Student: The site's only tyrosine sits on a helix beside a short leucine-valine-leucine strand. It belongs to our target, a G domain-containing protein from Chloroflexota, and the binder is a nanobody.

Target sequence: MTVGVVGPCGAGKSTLVAGLKKHGIQGKHIAQEHSYVPYMWKRITNPDVLVYLAVSYPVSRIRRTLNWNENEYEEQLRRLEHAREHADLVLDTNPLNEQEVLDKVLEYLSANINPEKVK

Starting nanobody: QVQLVESGGGLVQAGGSLRLSCAVSGRTRRIFDMGWFRQAPGKEREFVATINLLYDKTLYADSVKGRFTISRDTAKNMVFLQMNSLKIEDTALYYCAVSRTLRADPPVGPEQYDYWGQGTQVTVSS

Computed backbone of the complex, before any changes:
């Protein structure tokens, strides 16, 4: 099982992939936010599970110490539209630290067998 | 796209009960939150209750806590709102809504929901 990870800069993609690896899960950081091809994530990687990490512009600047403007952020969102629409999980990372992001993704993956099941 | 259809609204005397239902249909990716909102004439749409489908975590507006219960049918894509001890102030158009974004905190803002039903009217008379 391969988990593809997409999202704008500052969303924590590489950290999540590293955490998945430590738990024996193959993760792939897919640089969809830098691609002119909207469906590159599917064409190049075609992961079994697609995870979209959402982050707001203000939080993205703080996390990465990015000196980028909102237009650059919005362009990344445009490049990610196809991936977001097709994601199996869209996770709001704004209030979460790196471990909490990993925990939410692991919890989602463990429930994947029967997503309609009430727990 | 996700389609939501509310039912179960109607006219009821104060102190009575109603059970609202929301049927979710259409081809979509995973839904993580289902909620109920209401709007009385001349007022803003207000949060009533929400349930997280991954963790079964619920949250209620203070004005309905202890009187309303949100639940889901585990075998179907349905959500329910059991409304007991109804008050005249509960009179409103009730909306079902769903969110595809998993969040740490229950989403209480209307802007956090992606798909909405057309609403079902609840009218409480004295």
């Amino acid at each position: 099982m391969t988990v593809g990870v997409v999202g704008p800069c500052g969303a924590g993609k590489s950290t999540l992939v590293a955490g998945l690896k430590k738990h024996g899960i193959q993760g792939k950081h897919i640089a969809q936010e830098h691609s002119y091809v909207p469906y590159m994530w599917k064409r190049i990687t075609n992961p079994d599970v697609l995870v979209y990490l959402a982050v707001s512009y203000p939080v993205s600047r703080i996390r990465r110490t990015l000196n980028w403007n909102e237009n650059e952020y919005e362009e990344q969102l445009r490049r990610l539209e196809h991936a977001r629409e097709h994601a199996d999980l869209v996770l709001d990372t704004n209030p979460l630290n790196e471990q909490e992001v990993l925990d939410k993704v692991l919890e989602y993956l463990s429930a994947n067998i029967n997503p309609e099941k009430v727990k | 796209q996700v389609q939501l259809v509310e039912s179960g609204g109607g006219l009821v005397q104060a102190g009575g009960s109603l059970r609202l239902s929301c049927a979710v249909s259409g081809r979509t990716r995973r839904i993580f939150d289902m909620g109920w909102f209401r709007q009385a004439p001349g007022k803003e749409r207000e949060f009533v209750a929400t349930i997280n489908l991954l963790y079964d975590k619920t949250l209620y507006a203070d004005s309905v806590k202890g009187r309303f219960t949100i639940s889901r049918d585990t075998a179907k894509n349905m959500v329910f709102l059991q409304m007991n001890s109804l008050k005249i102030e509960d009179t409103a158009l009730y909306y079902c809504a769903v969110s595809r974004t998993l969040r740490a905190d229950p989403p209480v803002g209307p802007e956090q929901y992606d798909y909405w039903g057309q609403g079902t009217q609840v009218t409480v008379s004295s």

Numbering runs sequentially along each chain, with no antibody scheme. How do the two meet?

Tutor: All the structures and outcomes here are model predictions, with no experiment behind them. In the nanobody's CDR3, L102 forms backbone hydrogen bonds with target V90 and D92, while its side chain rests against L89, L91 and K104. Binder T101 and R103 flank it, and R100 hydrogen-bonds to the backbone of target E85 and A87. Binder F32 meets target L89 and that tyrosine, Y108, and binder Y55 hydrogen-bonds to target E107. Each candidate is compared with the parent, the best design so far. Mutations always refer to the nanobody.

Student: What does D56→V do in CDR2?

Tutor: It is predicted to impair binding. D56 has no lasting contact with the target, yet with valine the model cannot place the nanobody reliably. The contacts don't explain this.

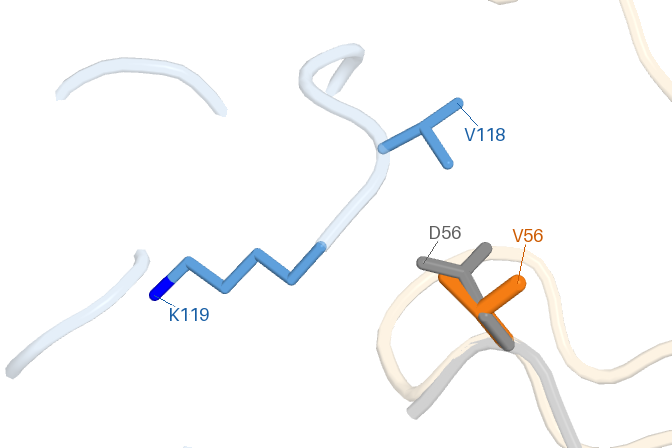
D56→V overlaid on the parent's pose near target V118 and K119, with the old side chain gray, the new one orange and target residues blue. Each close-up shows one of several predicted models, with close polar atoms joined by dashes; a bond that most other predictions lack is treated as absent in the text.

Student: And reversing the charge, with D56→R?

Tutor: The predicted effect is again negative, and the pose uncertain. Aspartate often suits tight turns, so both replacements may disturb the shape of the loop.

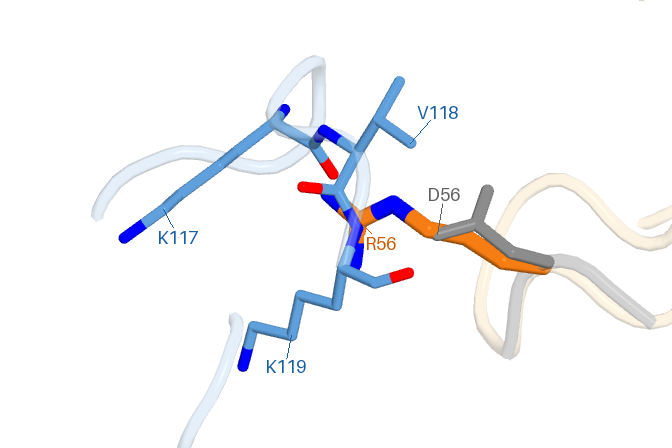
D56→R overlaid on the parent's pose, with target K117, V118 and K119.

Student: What about T101→E in CDR3?

Tutor: This mutation is predicted to impair binding. Threonine lies against target V90 and D92, whereas glutamate yields no dependable pose. A longer, acidic side chain plausibly fits poorly between a hydrophobic valine and another acid.

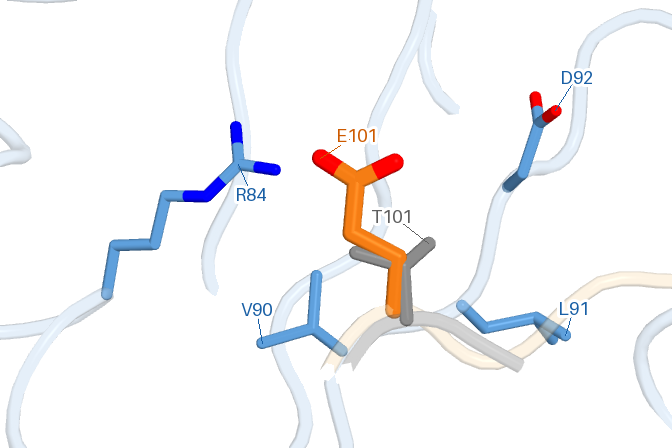
T101→E overlaid on the parent's pose, with target R84, V90, L91 and D92.

Student: How do F32→Y, L102→I and R103→N fare together?

Tutor: Their predicted effect is negative. The old residues touch the target's strand from L89 to D92, and the candidate has no clear placement. Isoleucine branches next to the backbone and might fit differently from leucine, but no single mutation can be blamed.

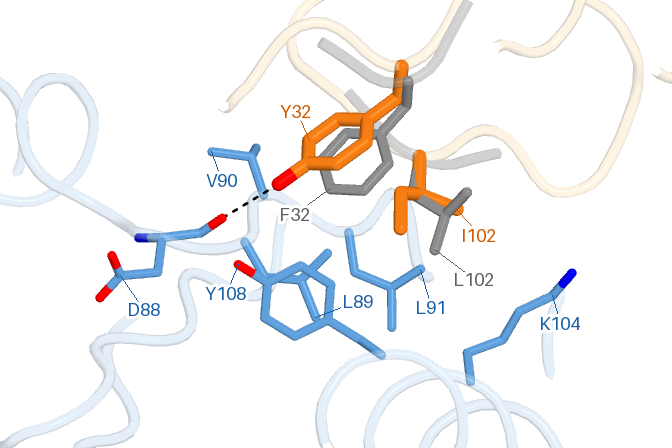
L102→I and F32→Y, with target L89, V90, L91, K104 and Y108.

Student: What happens with A104→D in CDR3?

Tutor: The predicted effect is negative. Binder A104 only grazes target P95 and L96, and aspartate leaves the pose unresolved. It may be too large or too polar beside those nonpolar residues.

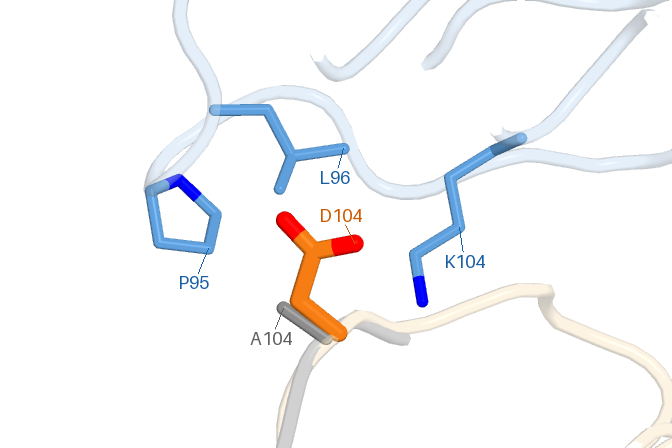
A104→D overlaid on the parent's pose, with target P95, L96 and K104.

Student: Suppose N52→H in CDR2 comes with R103→Y and P107→V in CDR3?

Tutor: The predicted effect is about neutral. Binder positions 52 and 107 make no consistent contact before or after, and tyrosine leans on target D92 as arginine does. This suggests that position 103 can do without its positive charge.

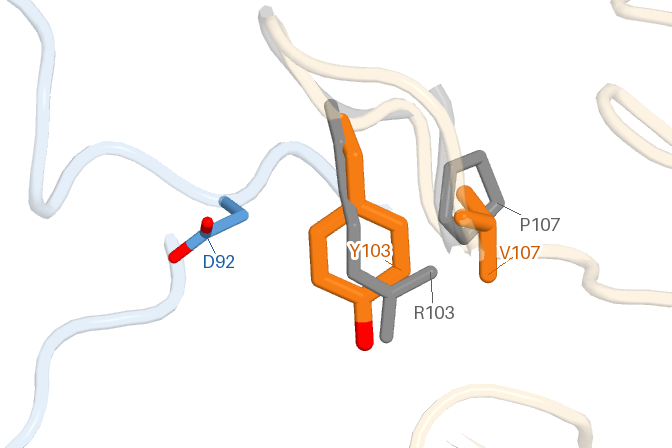
R103→Y and P107→V, with target D92.

Student: What does an aromatic ring do in A104→Y?

Tutor: It is predicted to impair binding. Alanine's light touch on target P95 and L96 gives way to an uncertain pose. Tyrosine and aspartate differ chemically but are both bigger than alanine, which points to limited room.

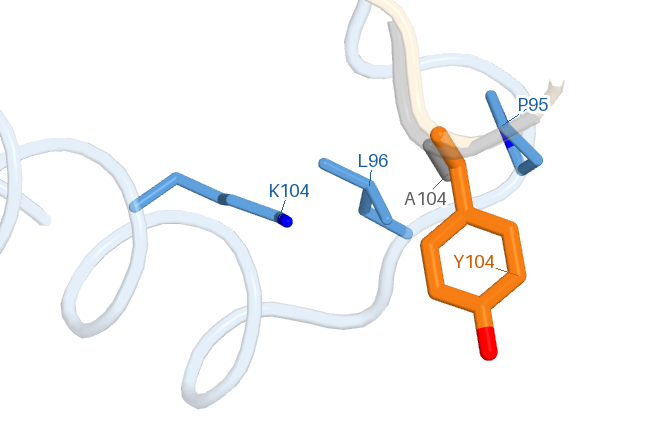
A104→Y, with target P95, L96 and K104.

Student: And Y55→K in CDR2?

Tutor: The predicted effect is positive, and this candidate becomes the parent. Tyrosine's hydrogen bond and packing with target E107 disappear, and lysine finds no steady partner. A positive charge might suit the acidic neighborhood, but no persistent salt bridge shows it. The nanobody also shifts: its R100 now bonds to the backbone of target R84 and A87, and its F32 touches L89 alone.

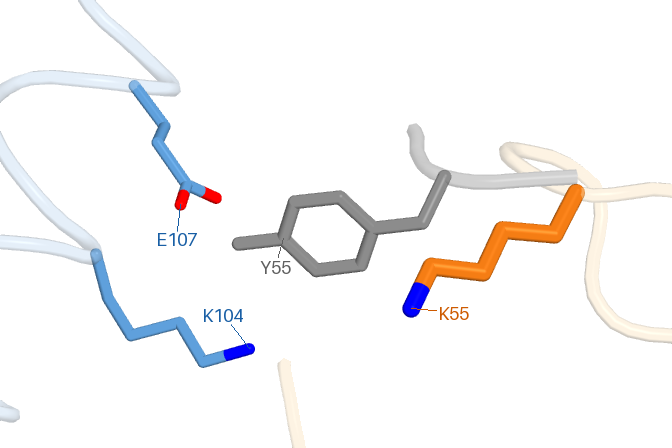
Y55→K, with target K104 and E107.

Student: With K55 in place, what about N52→R, R100→L and P107→A?

Tutor: Together they are predicted to impair binding, and no reliable pose emerges. Leucine cannot supply the side-chain hydrogen bonds that arginine offers the backbone of target R84 and A87. That is a plausible cause, although the other mutations could contribute.

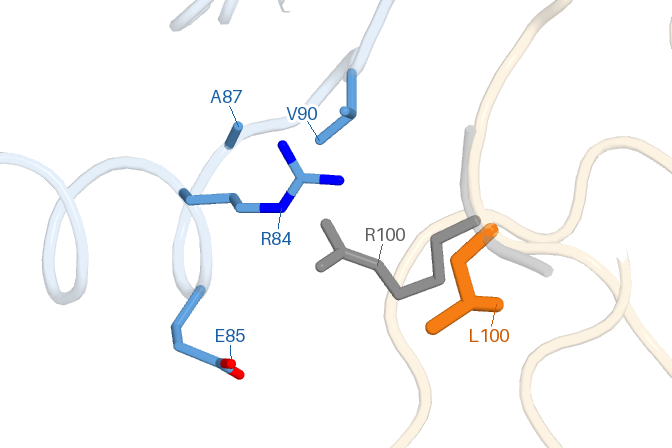
R100→L, with target R84, E85, A87 and V90.

Student: How does Y115→N in CDR3 turn out?

Tutor: Predicted binding is essentially unchanged, so the parent stays. Tyrosine's hydrogen bond to target E85 goes, and the pose moves. Binder R29 leaves target H86, and binder R100 releases R84 and A87, while binder R30 takes up the backbone of H86 and A87. The gains may offset the losses.

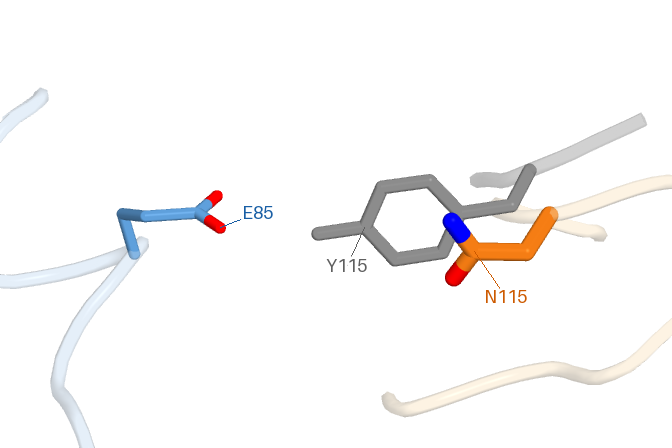
Y115→N, with target E85.

Student: What about A104→F?

Tutor: The predicted effect is strongly negative. Although phenylalanine is nonpolar like target P95 and L96, which alanine just brushes, the model finds no convincing arrangement. Size again looks like the likelier problem.

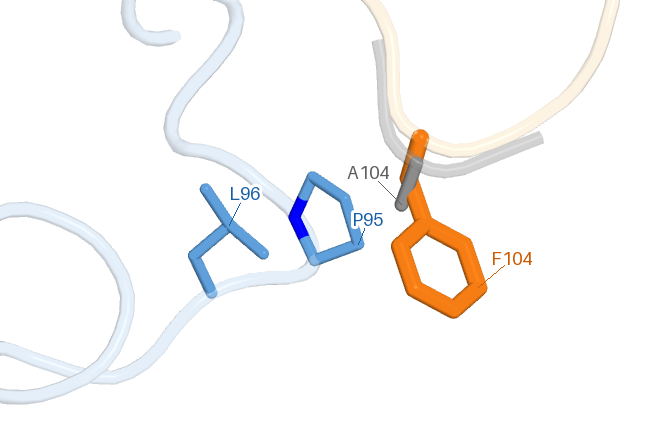
A104→F, with target P95 and L96.

Student: And the combination of R29→F in CDR1, L102→Y and A104→H?

Tutor: It is predicted to impair binding severely, leaving the pose undefined. Rings replace the arginine against target H86, the leucine against L89, L91 and K104, and the alanine near P95. Crowding is plausible, but the contributions cannot be separated.

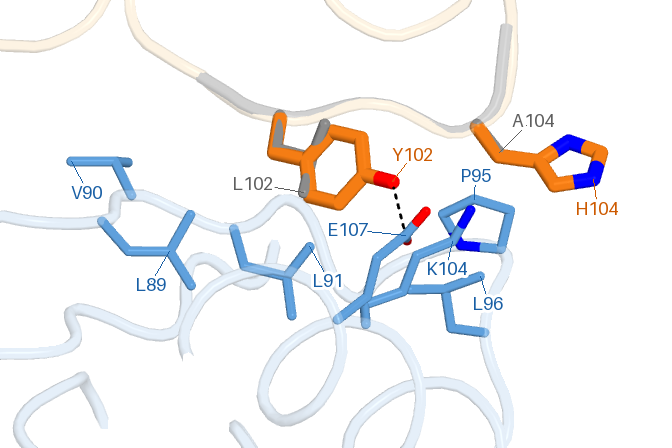
L102→Y and A104→H, with target L89, L91, P95, L96 and K104.

Student: How about R100→K, T101→K and Y115→F?

Tutor: Here the predicted effect is negative and large, with no trustworthy placement. Lysine at 100 keeps the charge but lacks arginine's broad hydrogen-bonding group for the backbone of target R84 and A87. Lysine at 101 puts a long, charged chain by target V90, and phenylalanine lacks the hydroxyl for E85. Any of these might contribute.

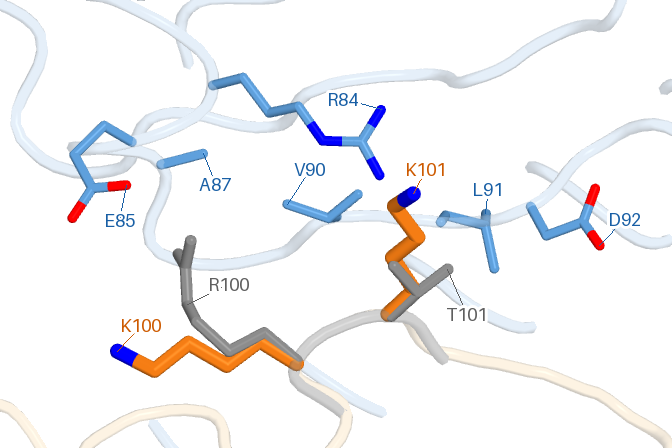
T101→K and R100→K overlaid on the parent's pose, with target R84, E85, A87, V90 and D92.

Student: What does L102→F do alone?

Tutor: It is predicted to impair binding sharply. Leucine nestles among target L89, L91 and K104 while its backbone pairs with V90 and D92, and with phenylalanine the model cannot settle on a pose. Since the isoleucine and tyrosine candidates also fall behind, the likely requirement is leucine's particular shape as well as its hydrophobicity.

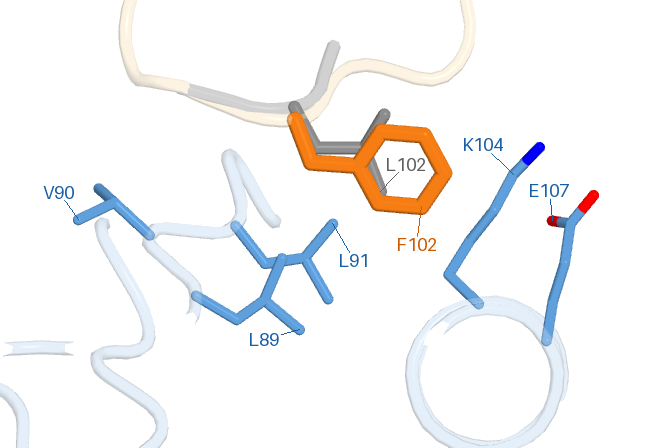
L102→F, with target L89, V90, L91, K104 and E107.

Student: And F32→Q in CDR1?

Tutor: This is predicted to improve binding, and the new parent carries Q32 with K55. Phenylalanine presses on target L89, whereas glutamine only skims D88, L89 and Y108. The pose shifts, with binder R30 replacing R29 against target H86 and gaining hydrogen bonds to the backbone of E85 and H86. Removing the ring may let CDR1 settle closer to that helix end.

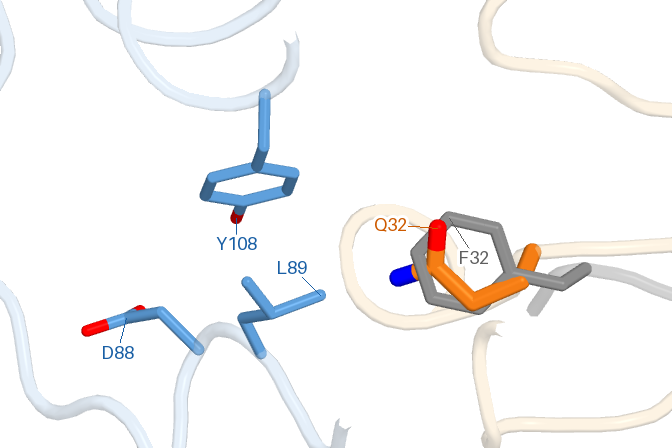
F32→Q, with target D88, L89 and Y108.

Student: What follows from R30→K, L54→W in CDR2, and R100→F?

Tutor: A strongly negative predicted effect, and an unreliable pose. In the parent, the two arginines between them bond to the target backbone from R84 to A87, and L54 lies against target E107 and Y108. Losing both arginines could be costly, though the bulky tryptophan may matter too.

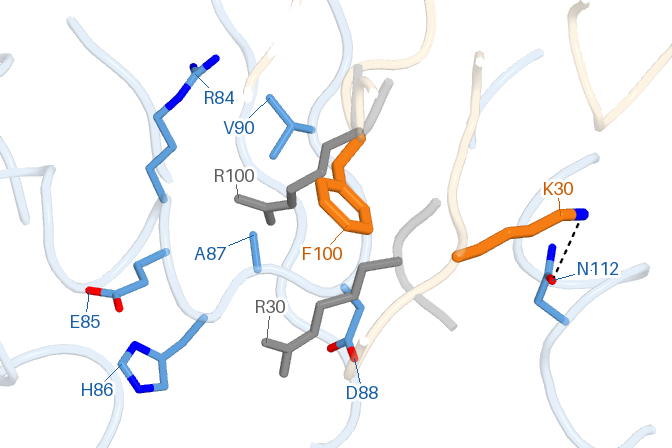
R30→K and R100→F, with target R84, E85, H86, A87 and D88.

Student: What about G109→R in CDR3?

Tutor: It is predicted to impair binding. Neither residue holds a contact with the target. Elsewhere, binder T101 gains a hydrogen bond to target R84, but binder R100 also comes close to that positive side chain. Repulsion might outweigh the new bond.

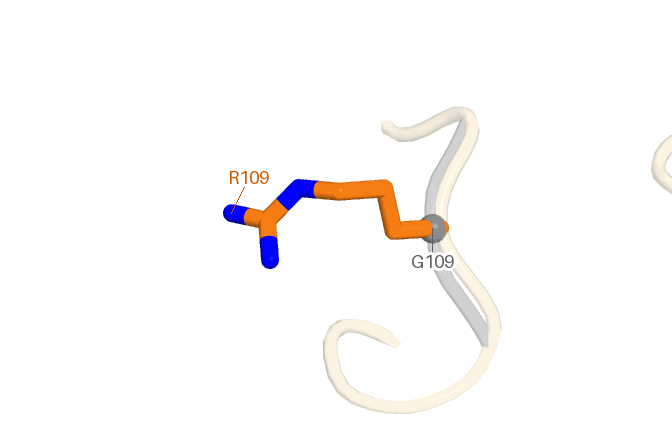
G109→R, with the parent laid onto the new pose and no target residue near enough to draw.

Student: And D56→G with T101→V and P110→L?

Tutor: The predicted effect is positive, and all three are kept. Valine sits against target V90 and D92 as threonine does, with a methyl in place of the hydroxyl, which may suit V90. Binder positions 56 and 110 have no steady contact either way, though glycine might accommodate the CDR2 turn better than valine or arginine. Binder L54 gains contact with target A111, and binder R100 adds a bond to the backbone of E85. The credit belongs to the set as a whole.

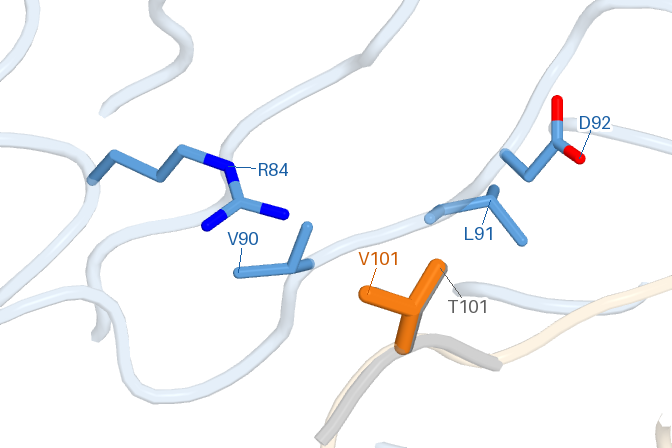
T101→V, with target R84, V90, L91 and D92.

Student: Which design is best overall?

Tutor: That last candidate, carrying F32→Q, Y55→K, D56→G, T101→V and P110→L. It is predicted to bind far better than the starting nanobody, with moderate confidence in the modelled interface.

Final nanobody: QVQLVESGGGLVQAGGSLRLSCAVSGRTRRIQDMGWFRQAPGKEREFVATINLLKGKTLYADSVKGRFTISRDTAKNMVFLQMNSLKIEDTALYYCAVSRVLRADPPVGLEQYDYWGQGTQVTVSS

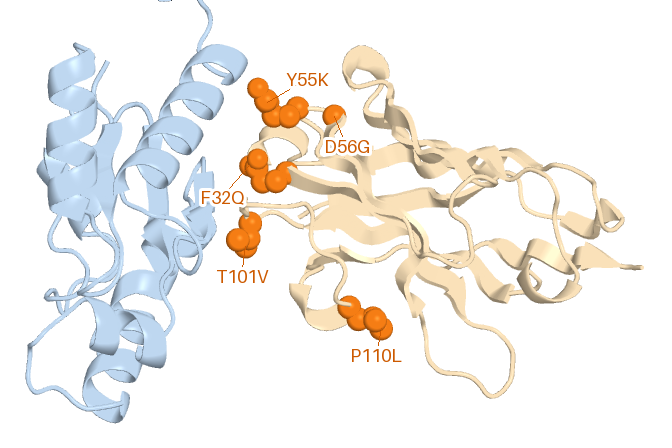
The whole final complex, with the target pale blue, the binder pale orange and the side chains that differ from the start as orange spheres.

Student: So what does this target want from a binder?

Tutor: The predictions favor a CDR3 that pairs with the target's strand at V90 and D92. Binder position 102 does best with leucine, fitted against target L89, L91 and K104, and position 101 with a compact, branched residue such as valine or threonine. Arginines at binder positions 30 and 100 hydrogen-bond to the target backbone from R84 to A87, although neither is mutated in isolation. Binder L54 adds a nonpolar contact with target A111.

Around that core, the predictions prefer glutamine at binder position 32 and lysine at 55 to the original aromatic rings, even though both make less direct contact. They argue against anything larger than alanine at 104, rings at 102, long charged side chains at 101, valine or arginine at 56, and arginine at 109.